# Substitutions in a minibinder against DsrE

The starting design is a 67-residue minibinder with two helices, and modelling cannot place it reliably on its target, the archaeal sulfur reduction protein DsrE. All structures and binding effects described here are computed, and none is measured in a laboratory.

Target sequence: MTKGKSLNRKKKKILYVVTSGTESPERAYAPFITATTAVAMGIDATIYFLIKGATLVKKGEAEKIKLGSFPSLKKEIDQAIAAGVKLEVCEQSCKLLGLERGGFIDAAEIVGAATLNDRLLDADAVLTF

Starting binder sequence: QSEEEKEEEVDEMAEEFFEKWLPKFFKTRKEIQENGGELSPEIKEKLREFMRAAIEFHEKAEAILNN

Backbone model:
Amino acid sequence: MTKGKSLNRKKKKILYVVTSGTESPERAYAPFITATTAVAMGIDATIYFLIKGATLVKKGEAEKIKLGSFPSLKKEIDQAIAAGVKLEVCEQSCKLLGLERGGFIDAAEIVGAATLNDRLLDADAVLTF
Amino acid sequence: QSEEEKEEEVDEMAEEFFEKWLPKFFKTRKEIQENGGELSPEIKEKLREFMRAAIEFHEKAEAILNN
């Protein structure tokens, strides 16, 4: 009788805000691996890309990033998608970088700035990369 | 310290973090796949350890970038 009811417990949510892009390959792996791990543990995970971070989900870019004997960044992104991690790209970052909607992988949803505020207010934890 | 120097310091921290933790993470993920996707108590503890390390990296990086 020491713990509350687990049947009605809401899933925790983690928001991963990604601002660094293909120029920082080690940092580029972190959000996908961490979010995939969170989902494996029963936590909802969303990655929100802005500024340079949007380059990580531009078609053709993740294939170019491979650290030593580790899987490519492309493979890590595919694992995150398969696990159910949501990928959202800031619309204003697309404009700043001169990127079109069709230039991103299919799983990435382009969202407006208000979405970031909604995600920040709804998240139980926010990690920035 | 300039913003560029702070970013370089965080990139160095990222290299150290990944040299230590990525091999462990990928080995654990393979174990999960070989076990049909099921998370034994031992596998859950390995995932908790990785998540704790990632949070510690994030906290240190944030402190550098905000100083």

Each mutant is made from the running best, initially the starting design, and compared with it. Substitutions are always in the binder.

## E15K and E62Q

What happens when a glutamate in the first helix becomes lysine and one in the second becomes glutamine?

Prediction: Modelled affinity rises, and this mutant becomes the running best. The binder now has a defined placement, with K15 against target E26 and Q62 hydrogen-bonded to target T128. Removing a negative charge near E26 may relieve repulsion, but the substitutions come together, so neither can take the credit alone.

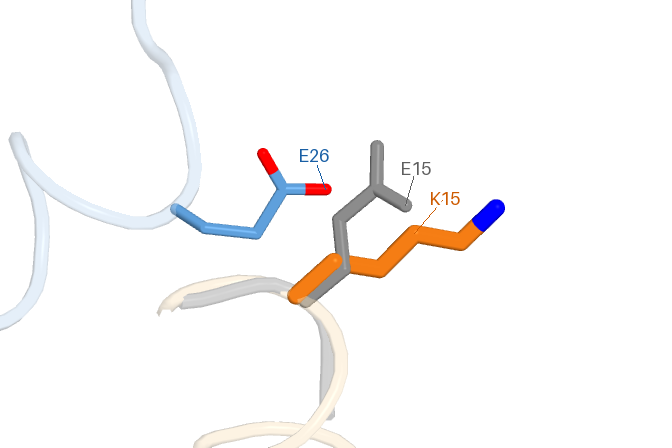
E15K beside target E26, with the old side chain in gray, the new one in orange and the target's residues in blue. Here and below, any dashes link polar atoms that lie close in one sampled model; only those that persist from model to model count as bonds in the text.

## K15F

How does phenylalanine fare in place of the new lysine?

Prediction: It is far inferior by the score, so K15 stays. The lysine rests against target E26, whereas the mutant has no reliable placement. A bulky nonpolar ring is probably a poor neighbour for that carboxylate.

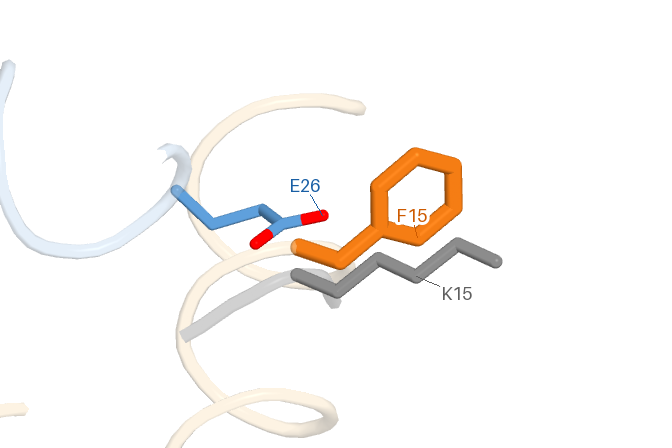
K15F, shown with target E26.

## F26K

What does lysine do in place of the phenylalanine at binder position 26, in the first helix?

Prediction: Computed affinity falls steeply, and F26 is kept. Its ring lies against F70 and P71 in a target loop and against target E76 on a helix. With lysine, the binder's position becomes uncertain. Despite the acid nearby, a flexible charged chain seems unable to replace a flat ring on this largely nonpolar patch.

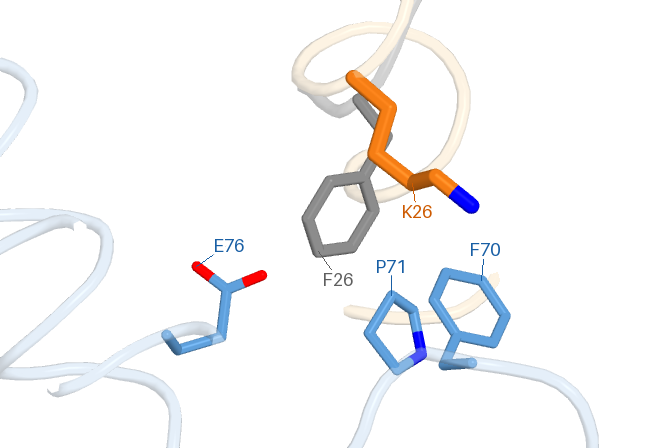
F26K with target F70, P71 and E76.

## F26A

And if the same phenylalanine becomes alanine?

Prediction: Expected affinity falls, though less than with lysine, and F26 again stays. This mutant also lacks a dependable placement. Alanine is presumably too short to cover target F70 and P71, but it avoids bringing a charge against them, which may explain the milder loss.

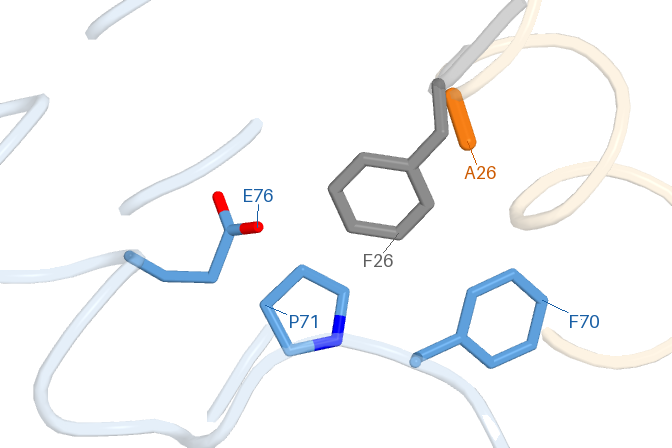
F26A with target F70, P71 and E76.

## H58S

What follows from exchanging the second helix's histidine for serine?

Prediction: Modelled affinity rises sharply, and H58S joins the running best. The histidine touches L127 and T128 on a target strand, hydrogen-bonding to both the backbone and the side chain of T128. Serine keeps the L127 contact and the backbone bond, while binder Q62 now settles against T128. The smaller residue may let the helix fit the strand more comfortably, outweighing the lost bond.

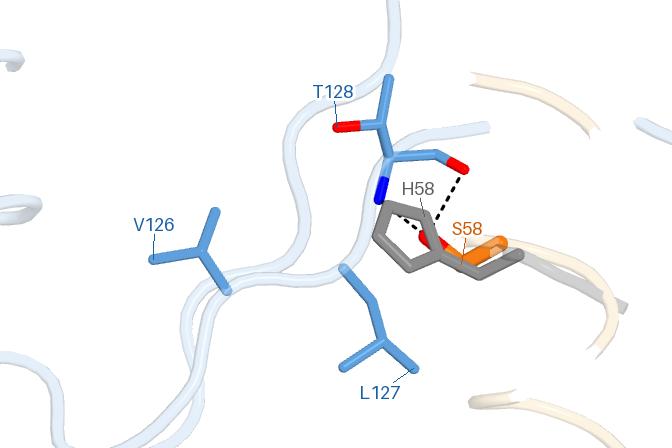
H58S alongside target V126, L127 and T128.

## K15H

How does histidine compare with lysine at binder position 15?

Prediction: Computed affinity is essentially unchanged, and the running best retains K15. Histidine still touches target E26 and adds a hydrogen bond to it, without evident benefit. Either of these polar side chains appears to suit the acid.

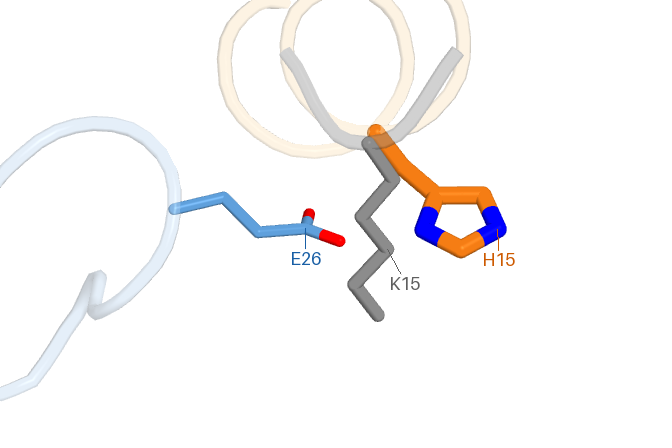
K15H next to target E26.

## L22K

What is the effect of turning this first-helix leucine into lysine?

Prediction: The mutant is far inferior by the score and is dropped. Lysine touches target F70, as leucine does, but the surroundings shift. Binder P23 leaves target F70, binder F26 leaves target E76, and binder Q62 loses its packing against target T128. New contacts, including a hydrogen bond from binder R29 to target Q79, do not compensate. The ring of F70 probably needs nonpolar cover.

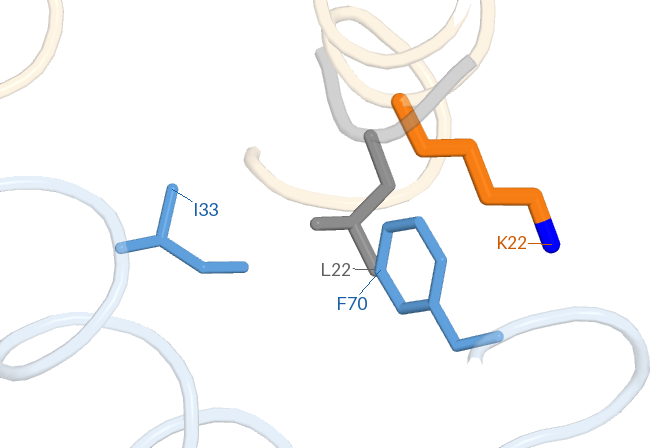
L22K with target I33 and F70.

## F50D and M51A

What if neighbouring residues of the second helix become aspartate and alanine?

Prediction: Expected affinity falls a long way, and neither substitution is kept. Binder F50 covers I33, T34 and T37 on a target helix, and binder M51 shares T34 and T37. Without them, no clear binding arrangement emerges. Loss of hydrophobic bulk is a likely cause, although the new charge and the shortened methionine cannot be judged separately.

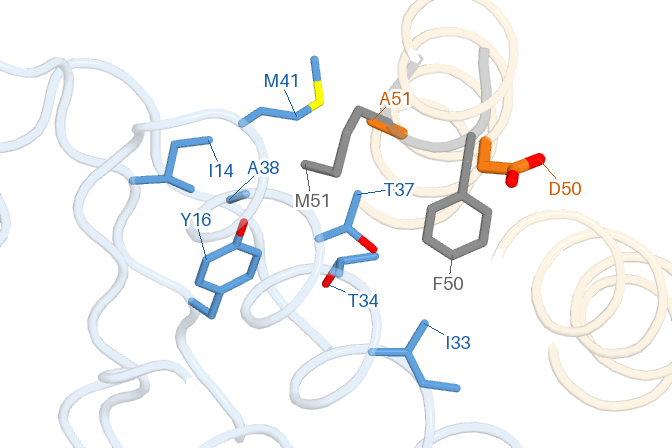
F50D and M51A among target residues including I33, T34, T37, A38 and M41.

## R29Q

How does the design respond to glutamine in place of this first-helix arginine?

Prediction: Modelled affinity falls heavily, so R29 remains. Arginine forms a salt bridge with target E76, while the shorter, neutral glutamine makes no lasting contact with the target. Binder F18 also shifts from target A30 and I33 to target Y29 and L67, suggesting that the bridge helps position the whole helix.

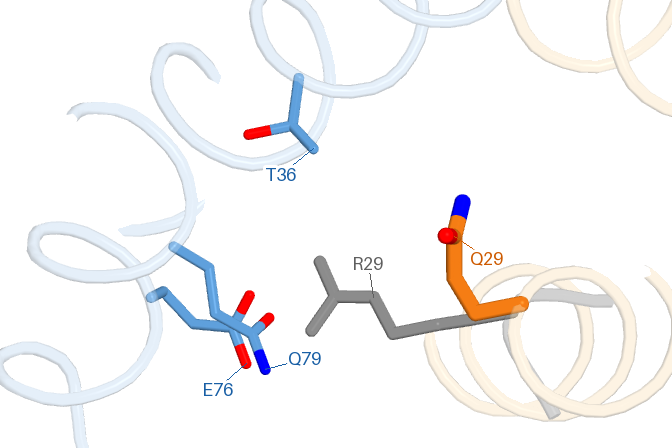
R29Q with target T36, E76 and Q79.

## R29L

What about leucine at the same position?

Prediction: It too is far inferior by the score and is set aside. Leucine cannot pair with the charge of target E76, and the binder's placement becomes doubtful. With both a polar and a nonpolar replacement faring badly, arginine's charge and reach look important.

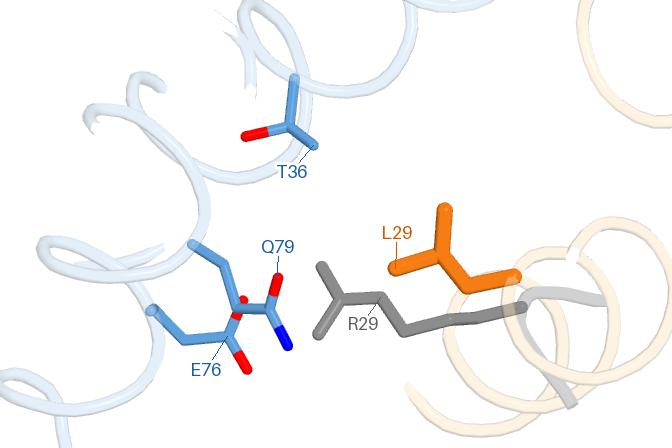
R29L with target T36, E76 and Q79.

## D11A

What comes of replacing this aspartate, early in the first helix, with alanine?

Prediction: There is a large fall in computed affinity, and D11 is retained. Aspartate hydrogen-bonds to target S24 and forms a salt bridge with target R27. Alanine only grazes S24, and binder Q62 loses its packing against target T128. The carboxylate seems to anchor this end of the helix as a methyl group cannot.

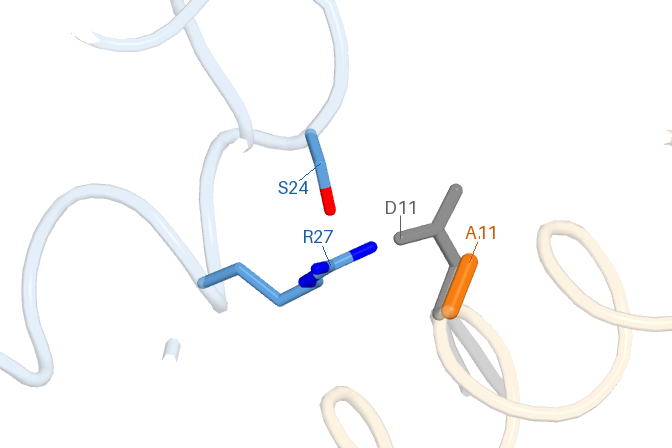
D11A near target S24 and R27.

## F18Y

What does adding a hydroxyl to the ring of binder F18 do?

Prediction: Expected affinity falls sharply, leaving the running best as it is. Phenylalanine sits against target E26, A30 and I33. Tyrosine keeps these, adds target Y29 and hydrogen-bonds to the backbone of A30, so the contacts alone do not explain the loss. Burying the hydroxyl may cost more than the bond returns.

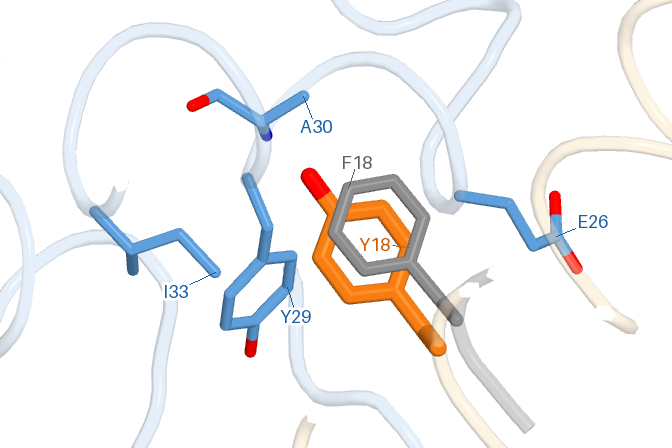
F18Y with target E26, Y29, A30 and I33.

## F26Y

What does the same hydroxyl do on binder F26?

Prediction: Modelled affinity rises, and F26Y is carried forward. Tyrosine preserves the ring's contacts with target F70, P71 and E76 and adds a hydrogen bond to E76. Elsewhere, binder R48 meets target M41. Tyrosine plausibly suits this mixed patch, offering its ring to the nonpolar loop residues and its hydroxyl to the carboxylate.

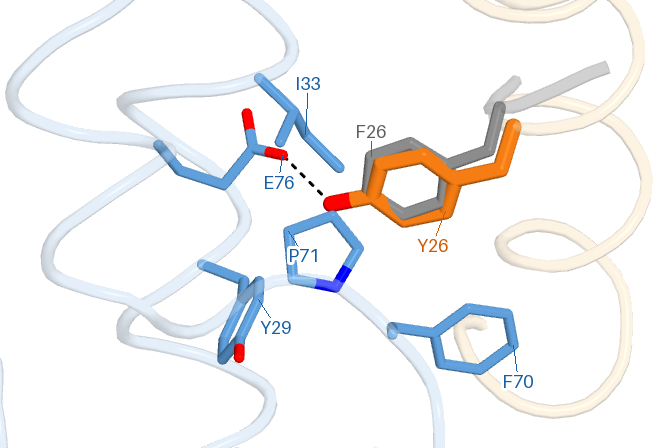
F26Y with target Y29, I33, F70, P71 and E76.

## F18Y with Y26 in place

How does tyrosine at position 18 fare now that the binder carries Y26?

Prediction: It is again far inferior by the score and is not kept. The ring retains target E26, A30 and I33, and the hydrogen bond to the A30 backbone reappears. The repeat suggests that the site itself disfavours the added bulk or polarity.

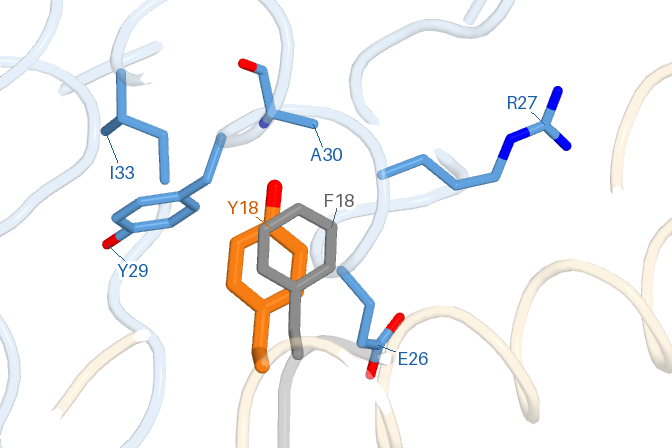
F18Y with target E26, R27, Y29, A30 and I33.

## F18L

And if binder F18 becomes leucine?

Prediction: This mutant is superior by the score and becomes the running best. Leucine keeps target E26 and trades target A30 and I33 for target Y29. Binder R29, M51 and A54 gain contacts with target Q79, M41 and T34 respectively, while binder R48 leaves M41. A smaller nonpolar residue may let both helices seat better, which would also fit the losses with the larger tyrosine.

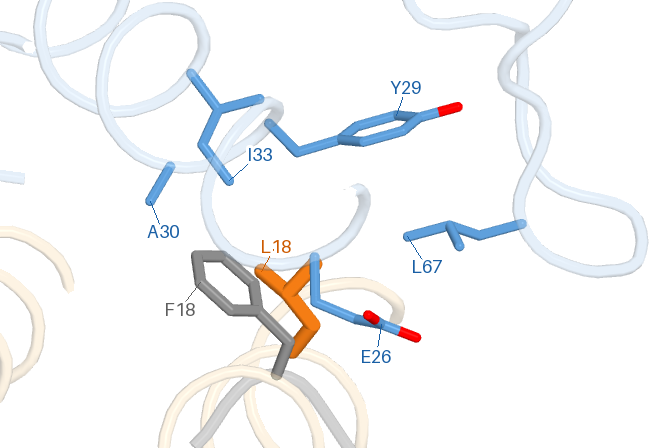
F18L with target E26, Y29, A30, I33 and L67.

## E7W

What happens with tryptophan in place of this glutamate near the start of the binder?

Prediction: Computed affinity falls by a wide margin, so E7 stays. Glutamate forms a salt bridge with target R27, whereas tryptophan simply lies against it. An opposite charge appears to serve this arginine better than a broad aromatic surface.

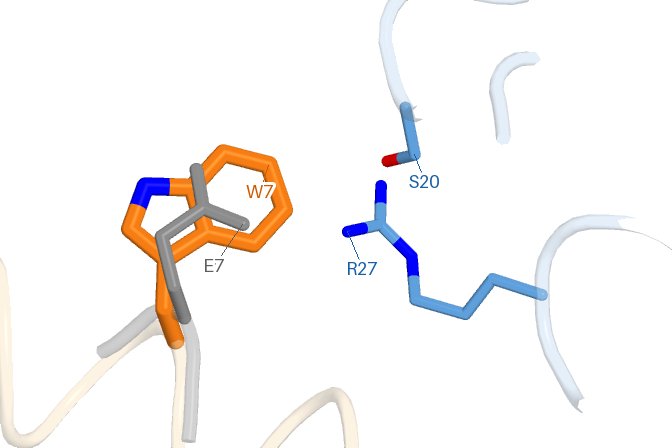
E7W with target S20 and R27.

## K15N and Y26L

How does the binder fare with asparagine at position 15 and leucine at position 26?

Prediction: The pair is far inferior by the score, and neither is adopted. Asparagine still touches target E26. Leucine keeps target P71 but loses target F70 and E76, including the hydrogen bond, while binder F25 picks up target T36. The lost contacts make Y26L the likelier cause, but neither substitution is tested alone.

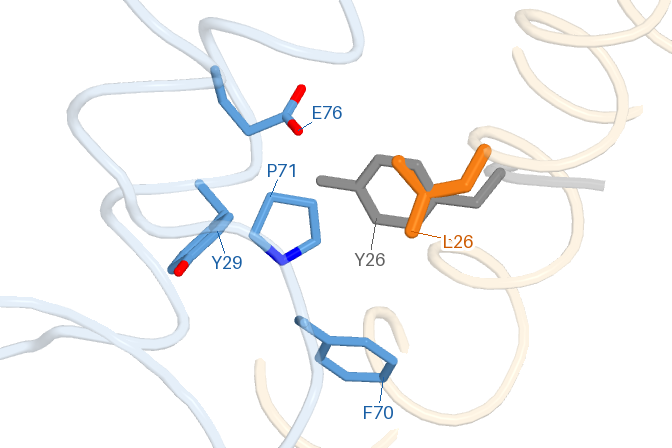
Y26L with target Y29, F70, P71 and E76.

## The final design: E15K, F18L, F26Y, H58S and E62Q

The overall best is the mutant that adds F18L to the earlier accepted substitutions. Its predicted affinity is far above that of the starting design, and its interface is modelled with confidence.

Final binder sequence: QSEEEKEEEVDEMAKEFLEKWLPKFYKTRKEIQENGGELSPEIKEKLREFMRAAIEFSEKAQAILNN

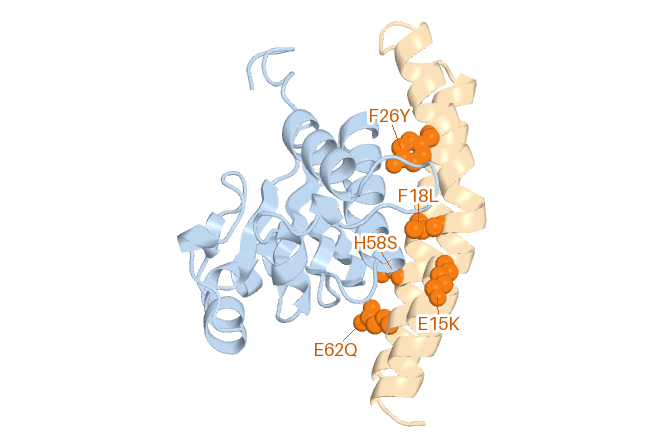
The whole final complex, with the target in pale blue, the binder in pale orange and the side chains that differ from the start as orange spheres.

## What DsrE wants from a binder

Along the binder's first helix, the predictions favor complementary charges at both ends of the interface: acidic E7 and D11 for target R27, and basic R29 for target E76. Between them, binder L22, P23 and Y26 cover target F70. Position 26 does best with an aromatic ring, especially a tyrosine that also bonds to E76. Beside target E26, binder position 15 accepts lysine or histidine, and position 18 prefers leucine to either ring tried.

On the second helix, the favored design lays nonpolar L47, F50, M51 and A54 along the target helix bearing T34, T37 and M41, although only F50 and M51 are tested, and only together. Binder I55, F57 and S58 meet the target strand from L127 to F129, where a small serine bonding to the backbone outperforms histidine. Binder Q62 is not among the final contacts, and its own contribution remains unknown.

The predictions argue against neutralizing the salt bridges, placing lysine against target F70, putting phenylalanine at binder position 15, or stripping the hydrophobic side chains from positions 50 and 51 together. They also give no automatic reward for an extra hydrogen bond, which accompanies a gain at binder position 26, no change at 15 and a large loss at 18.